# Fitting a helical minibinder to Regulator of RpoS

An isoleucine near the start of a helix marks this site on Regulator of RpoS. Around it lie phenylalanines and prolines, forming a nonpolar patch with charged residues at its rim.

Target sequence: MKKIDITCIIDDDPIFIFGTKRIMQSVNFCKEYMVFSNGKEAYDNLKKIILNDEKQPDVILLDLNMPIWDGWEFLDEFIKIPNEKKIHIYIITSSIDPADIERAKAYDFISNYIVKPITMDELKKMMF

Starting minibinder, 80 residues: SVEERRVANYYEFYKLYREAKEEIGVSNLKALEKELKNADSSKVRRLLEKFKAFLRSAKDLDEDQKRALGGIKNLFERAL

That isoleucine is the target's Ile15. The binder lays helix 1 across it, with helices 2 and 4 alongside. Each candidate makes one substitution in the parent sequence, meaning the best design so far. All structures and binding changes here are computed, and none has been checked by measurement.

## The surface around target Ile15

Y10W enlarges binder Tyr10, which rests on target Gly19 and Ile23 from helix 1. Should it be adopted, the target is predicted to be held more tightly. Trp10 covers target Ile15 and Gly19, and binder Arg18 gains a hydrogen bond to the backbone of target Lys116. Glycine has no side chain, which probably leaves room for the broader ring. Y10W is carried forward.

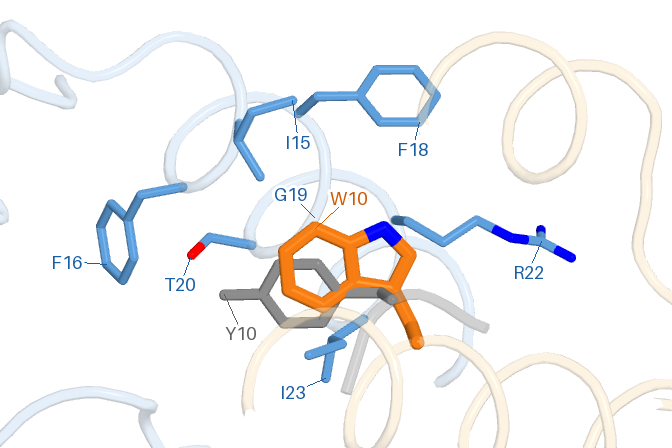
Y10W near target Ile15, Gly19 and Ile23, with the old side chain gray, the new one orange and target residues blue. Only one of the repeated predictions is pictured each time, with dashes for its possible hydrogen bonds; the text follows the consensus of the predictions, so the two can differ.

L29P replaces a helix 2 leucine that touches target Pro14 and Ile15. In the model, it hurts binding. Pro29 meets only target Asp13, giving up the nonpolar contacts, and proline may also distort the helix.

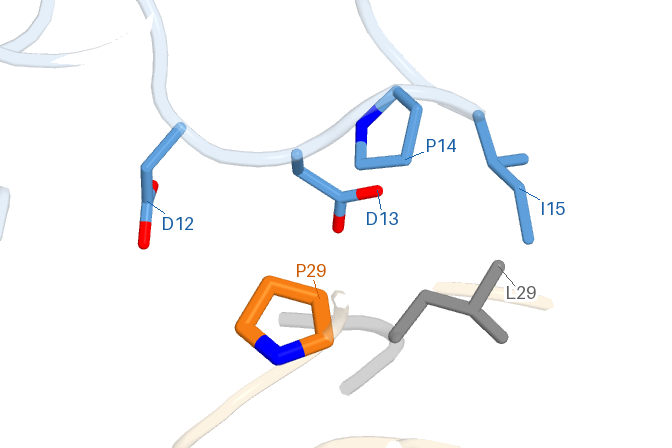
L29P beside target Asp13, Pro14 and Ile15.

Y14V shrinks a helix 1 tyrosine lying against target Phe16, Lys116 and Pro117. If it is made, the binder is expected to bind worse. Valine loses target Lys116, and binder Tyr11 loses its hydrogen bond to the backbone of target Ile118. New contacts from binder Lys15 and Arg18 apparently cannot make up for the missing ring.

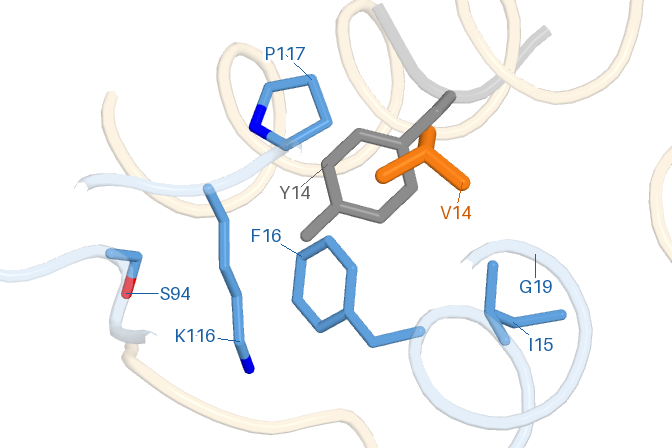
Y14V among target Phe16, Lys116 and Pro117.

F13I changes the neighboring binder residue, Phe13, which leans on target Ile15. Predicted affinity is compromised. Ile13 makes no lasting target contact, although binder Ile72 now reaches target Ile15. Isoleucine branches close to the backbone and may sit awkwardly in this helix.

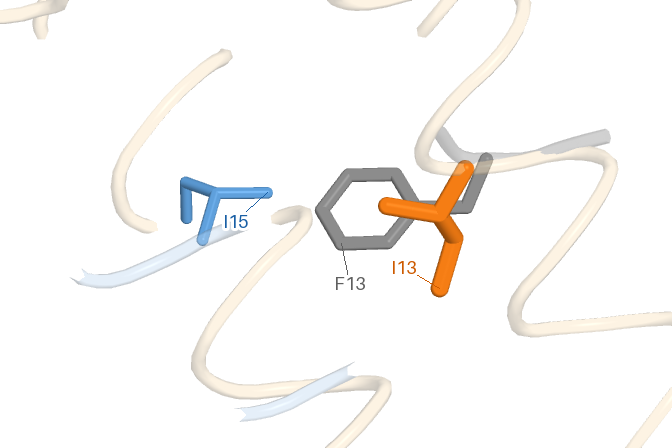
F13I next to target Ile15.

## Helix 1 and the target's loops

Y11M replaces binder Tyr11, which touches target Ile23 and Pro117 and hydrogen-bonds to the target backbone at Ile118 and Met120. According to the prediction, this candidate binds worse than the parent sequence. Methionine lies against target Pro117 and Thr119 but makes neither hydrogen bond, a loss that likely outweighs new contacts from binder Ala68 and Ile72.

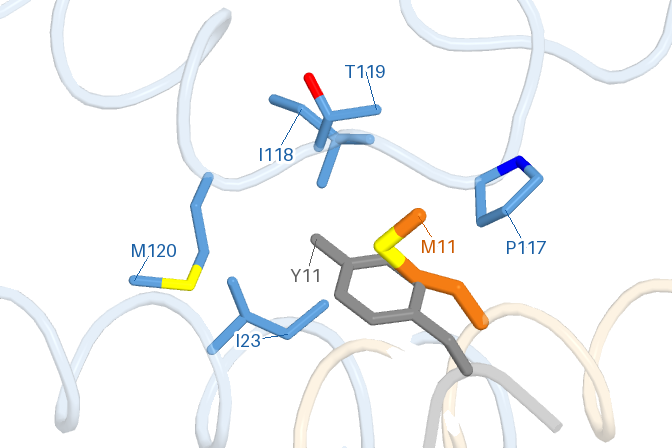
Y11M with target Ile23 and the stretch from Pro117 to Met120.

Y17E puts an acid in place of binder Tyr17, which hydrogen-bonds to target Asp13 and rests against it and Ile15. Should it be adopted, the modelled hold on the target becomes far weaker. No reliable bound arrangement emerges. Plausibly, glutamate repels the aspartate while also giving up the ring's packing.

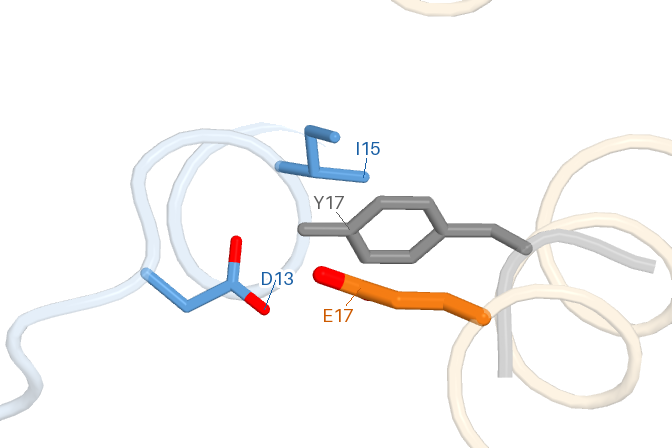
Y17E near target Asp13 and Ile15.

Y17K tries the opposite charge at the same tyrosine, beside target Asp13 and Ile15. It badly hurts computed binding, and the binder's placement is again uncertain. Lysine could in principle pair with the aspartate, so the two results suggest that the ring and hydroxyl matter more than charge.

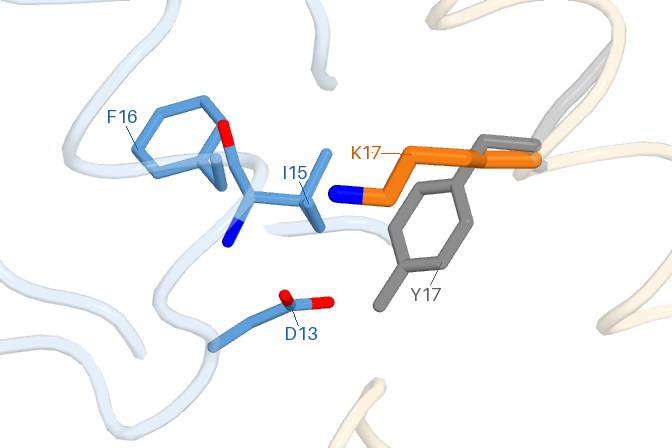
Y17K laid onto the parent's pose, with target Asp13, Ile15 and Phe16.

R18Y replaces the binder arginine that hydrogen-bonds to the backbone of target Lys116. With this substitution, the binder is predicted to bind far worse. The model offers no dependable complex to inspect, but a rigid, neutral ring may not fit where a flexible, positive side chain does.

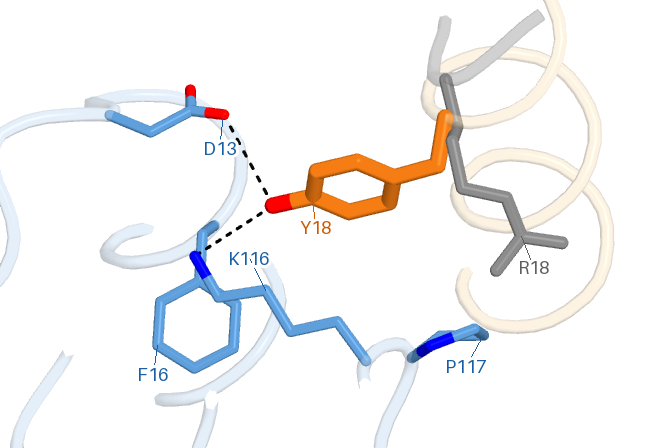
R18Y among target Asp13, Phe16, Lys116 and Pro117.

Y14T puts a small polar residue where binder Tyr14 meets target Phe16, Lys116 and Pro117. Expected affinity falls. Threonine only grazes target Phe16, Gly19 and Pro117. As with valine, binder Lys15 and Arg18 gain contacts while Tyr11 loses its bond to target Ile118. The side chain seems too short for the space.

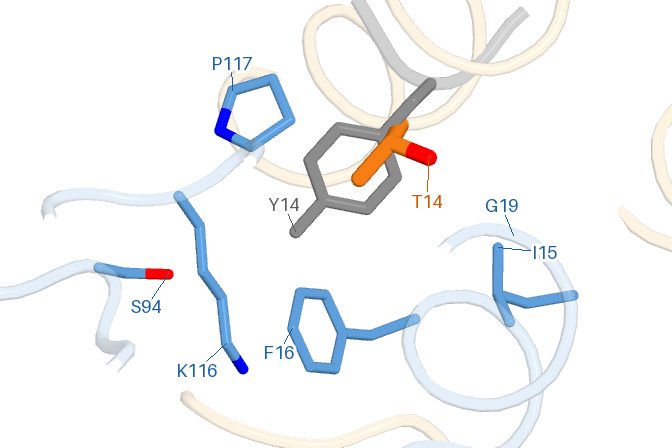
Y14T with target Phe16, Gly19, Lys116 and Pro117.

Y14S cuts the same tyrosine back further from target Phe16, Lys116 and Pro117. The prediction has this candidate binding far worse than the parent sequence, with no trustworthy docked structure. Serine is the smallest replacement here and fares worst, consistent with a need for bulk.

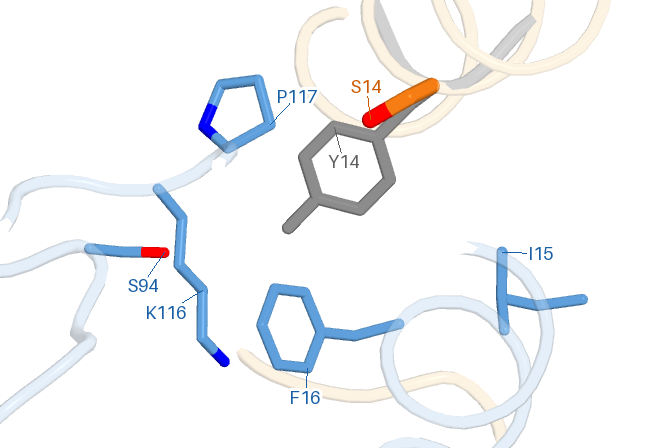
Y14S laid onto the parent's pose, near target Phe16, Lys116 and Pro117.

## Along the target helix and the adjoining loop

F13L exchanges the binder phenylalanine that touches target Ile15 for leucine. Should it be adopted, the target is expected to be held about as tightly, so Phe13 stays. Leucine, like isoleucine, has no persistent target contact. Contacts therefore don't explain their difference, though leucine's greater ease in helices might.

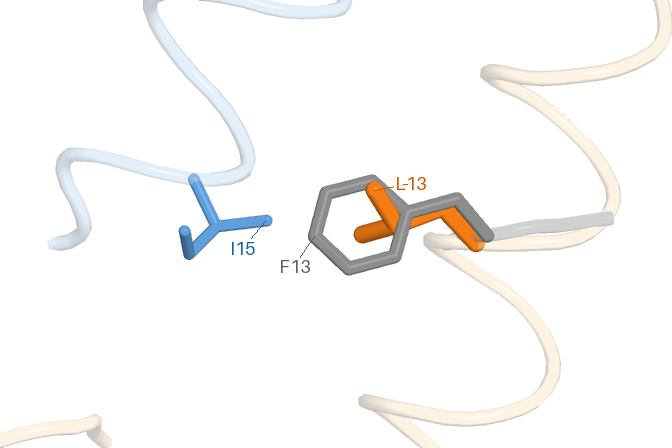
F13L beside target Ile15.

A68V enlarges a helix 4 alanine that just brushes target Ile15. In the calculation, it helps binding. Val68 settles on target Phe18, while binder Glu3, Gln65 and Ile72 pick up target Ser26, Phe18 and Ile15, respectively. The added nonpolar bulk probably closes a gap. A68V joins the parent sequence.

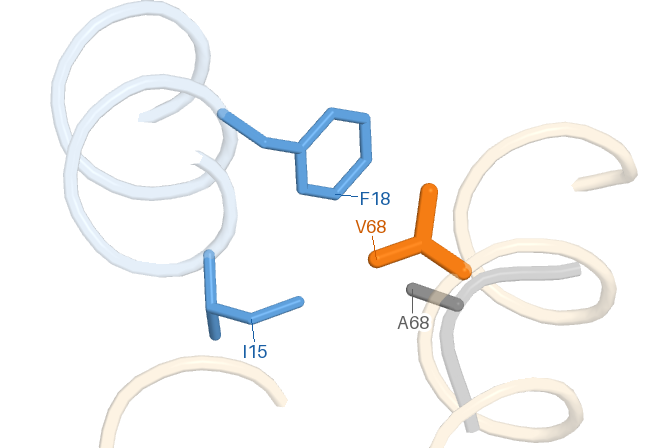
A68V with target Ile15 and Phe18.

E3Q removes the charge from binder Glu3, which touches target Ser26 from the start of helix 1. If it is made, predicted binding stays about the same. Glutamine keeps the contact, suggesting that the charge contributes little. The parent sequence retains Glu3.

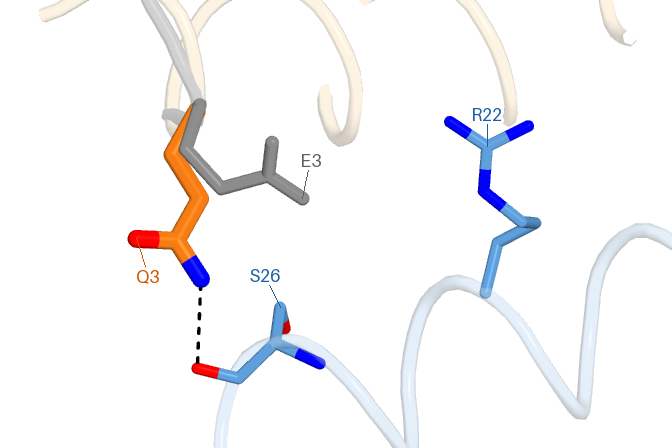
E3Q near target Arg22 and Ser26.

Y11W enlarges binder Tyr11, now nestled against target Ile23, Pro117 and Thr119 and bonded to the backbone of Ile118 and Met120. Modelled affinity is severely compromised, and the binder cannot be placed with confidence. Tryptophan lacks the hydroxyl and may be too wide to fit beside the loop.

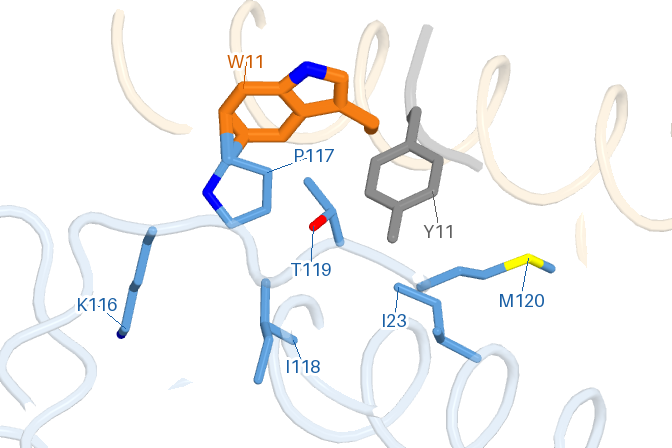
Y11W beside target Ile23 and the stretch from Lys116 to Met120.

V68L lengthens the binder valine resting on target Phe18. By the prediction, this candidate binds much like the parent sequence, which keeps Val68. Leucine also reaches that ring, but binder Gln65 loses it. Binder Trp10 trades target Ile15 and Ile23 for Arg22, and binder Phe13 meets target Ile15. Either nonpolar side chain seems large enough to bridge the gap.

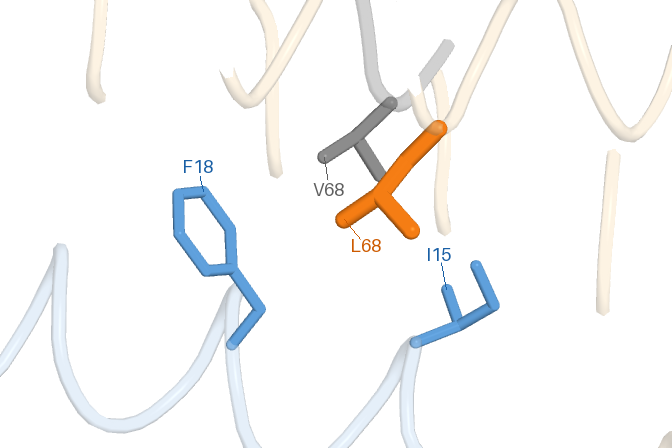
V68L next to target Ile15 and Phe18.

E3A trims the binder glutamate that touches target Ser26. Should it be adopted, the computed grip is about equally tight, and the substitution is not kept. Ala3 makes no stable contact, binder Val7 gains target Ile23, and binder Leu29 loses target Ile15. The serine contact appears dispensable.

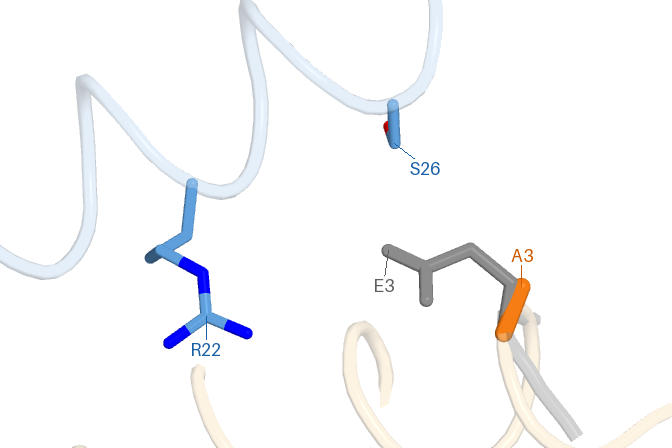
E3A with target Arg22 and Ser26.

L69Y replaces a helix 4 leucine that has no consistent contact with the target. It greatly helps predicted binding. Tyr69 reaches target Phe18, and binder Val7 gains target Ile23. The longer aromatic side chain probably buries more of the phenylalanine ring, drawing an unused position into the interface. L69Y is carried forward.

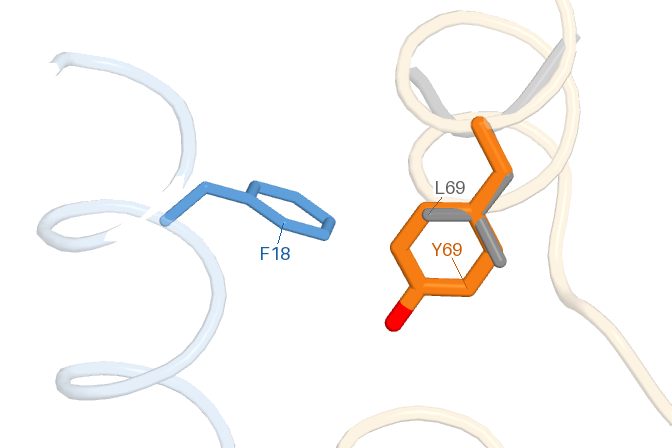
L69Y beside target Phe18.

## The target backbone from Lys116 to Met120

Y11H puts a smaller ring at binder Tyr11, which contacts target Ile23, Pro117, Thr119 and Met120 and bonds to the backbone of Ile118 and Met120. If it is made, the binder is expected to bind worse. Histidine keeps only target Pro117 and the Ile118 hydrogen bond, so it probably lacks tyrosine's reach.

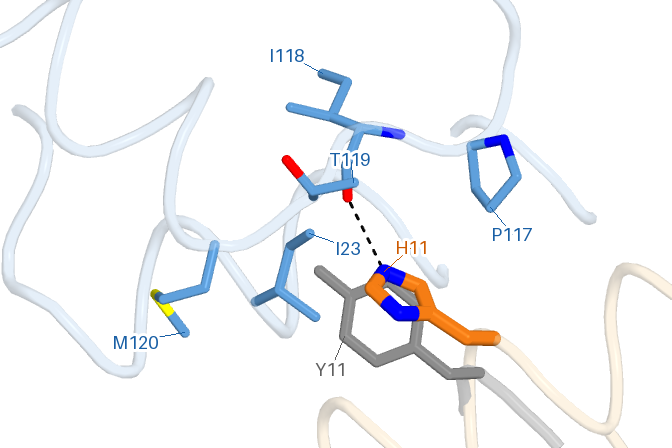
Y11H with target Ile23, Pro117, Ile118, Thr119 and Met120.

R18K preserves the charge of binder Arg18, the hydrogen-bond partner of the target's Lys116 backbone. Predicted affinity is essentially unaltered, and Arg18 stays. The new lysine only skims target Lys116. Set beside R18Y, this suggests that flexibility or positive charge matters more than the bond itself.

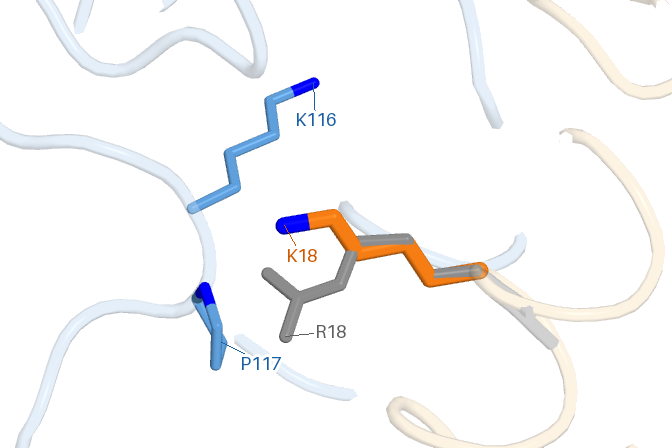
R18K near target Lys116 and Pro117.

## The whole interface

The best design combines Y10W, A68V and L69Y. It is predicted to bind far better than the starting design, and its interface is modelled with confidence.

Final sequence: SVEERRVANWYEFYKLYREAKEEIGVSNLKALEKELKNADSSKVRRLLEKFKAFLRSAKDLDEDQKRVYGGIKNLFERAL

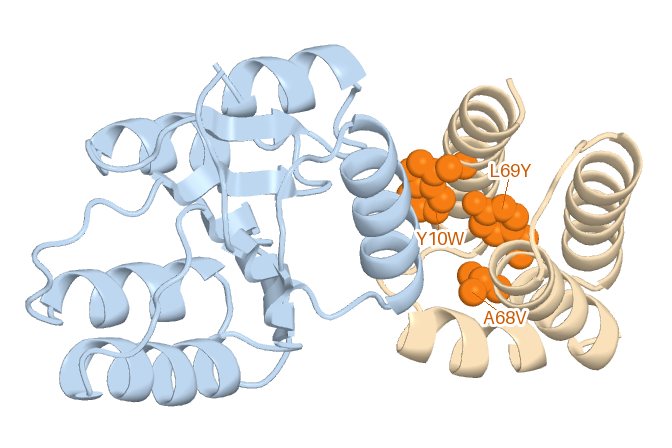
The final complex, with the target pale blue, the binder pale orange and the side chains that differ from the start as orange spheres.

The predictions favor an aromatic face on binder helix 1. Trp10 covers target Gly19 and its nonpolar neighbors, Tyr11 bonds to the backbone of target Ile118 and Met120, Tyr14 fills the space by target Phe16 and Pro117, and Tyr17 hydrogen-bonds to target Asp13. Binder position 18 suits a flexible, positive residue, either arginine or lysine.

On helix 4, they favor covering target Phe18 with valine or leucine at position 68 and tyrosine at 69. On helix 2, leucine at 29 suits target Pro14 and Ile15. Binder position 3 is tolerant, and 13 accepts phenylalanine or leucine. Salt bridges from binder Lys21 to target Asp13 and from binder Asp62 to target Arg22 border the site, though no candidate tests them.

The binder changes to avoid, by these predictions, are small side chains at 14, charged ones at 17, tyrosine at 18, isoleucine at 13, proline at 29, and replacements for Tyr11 that give up its reach or its hydroxyl.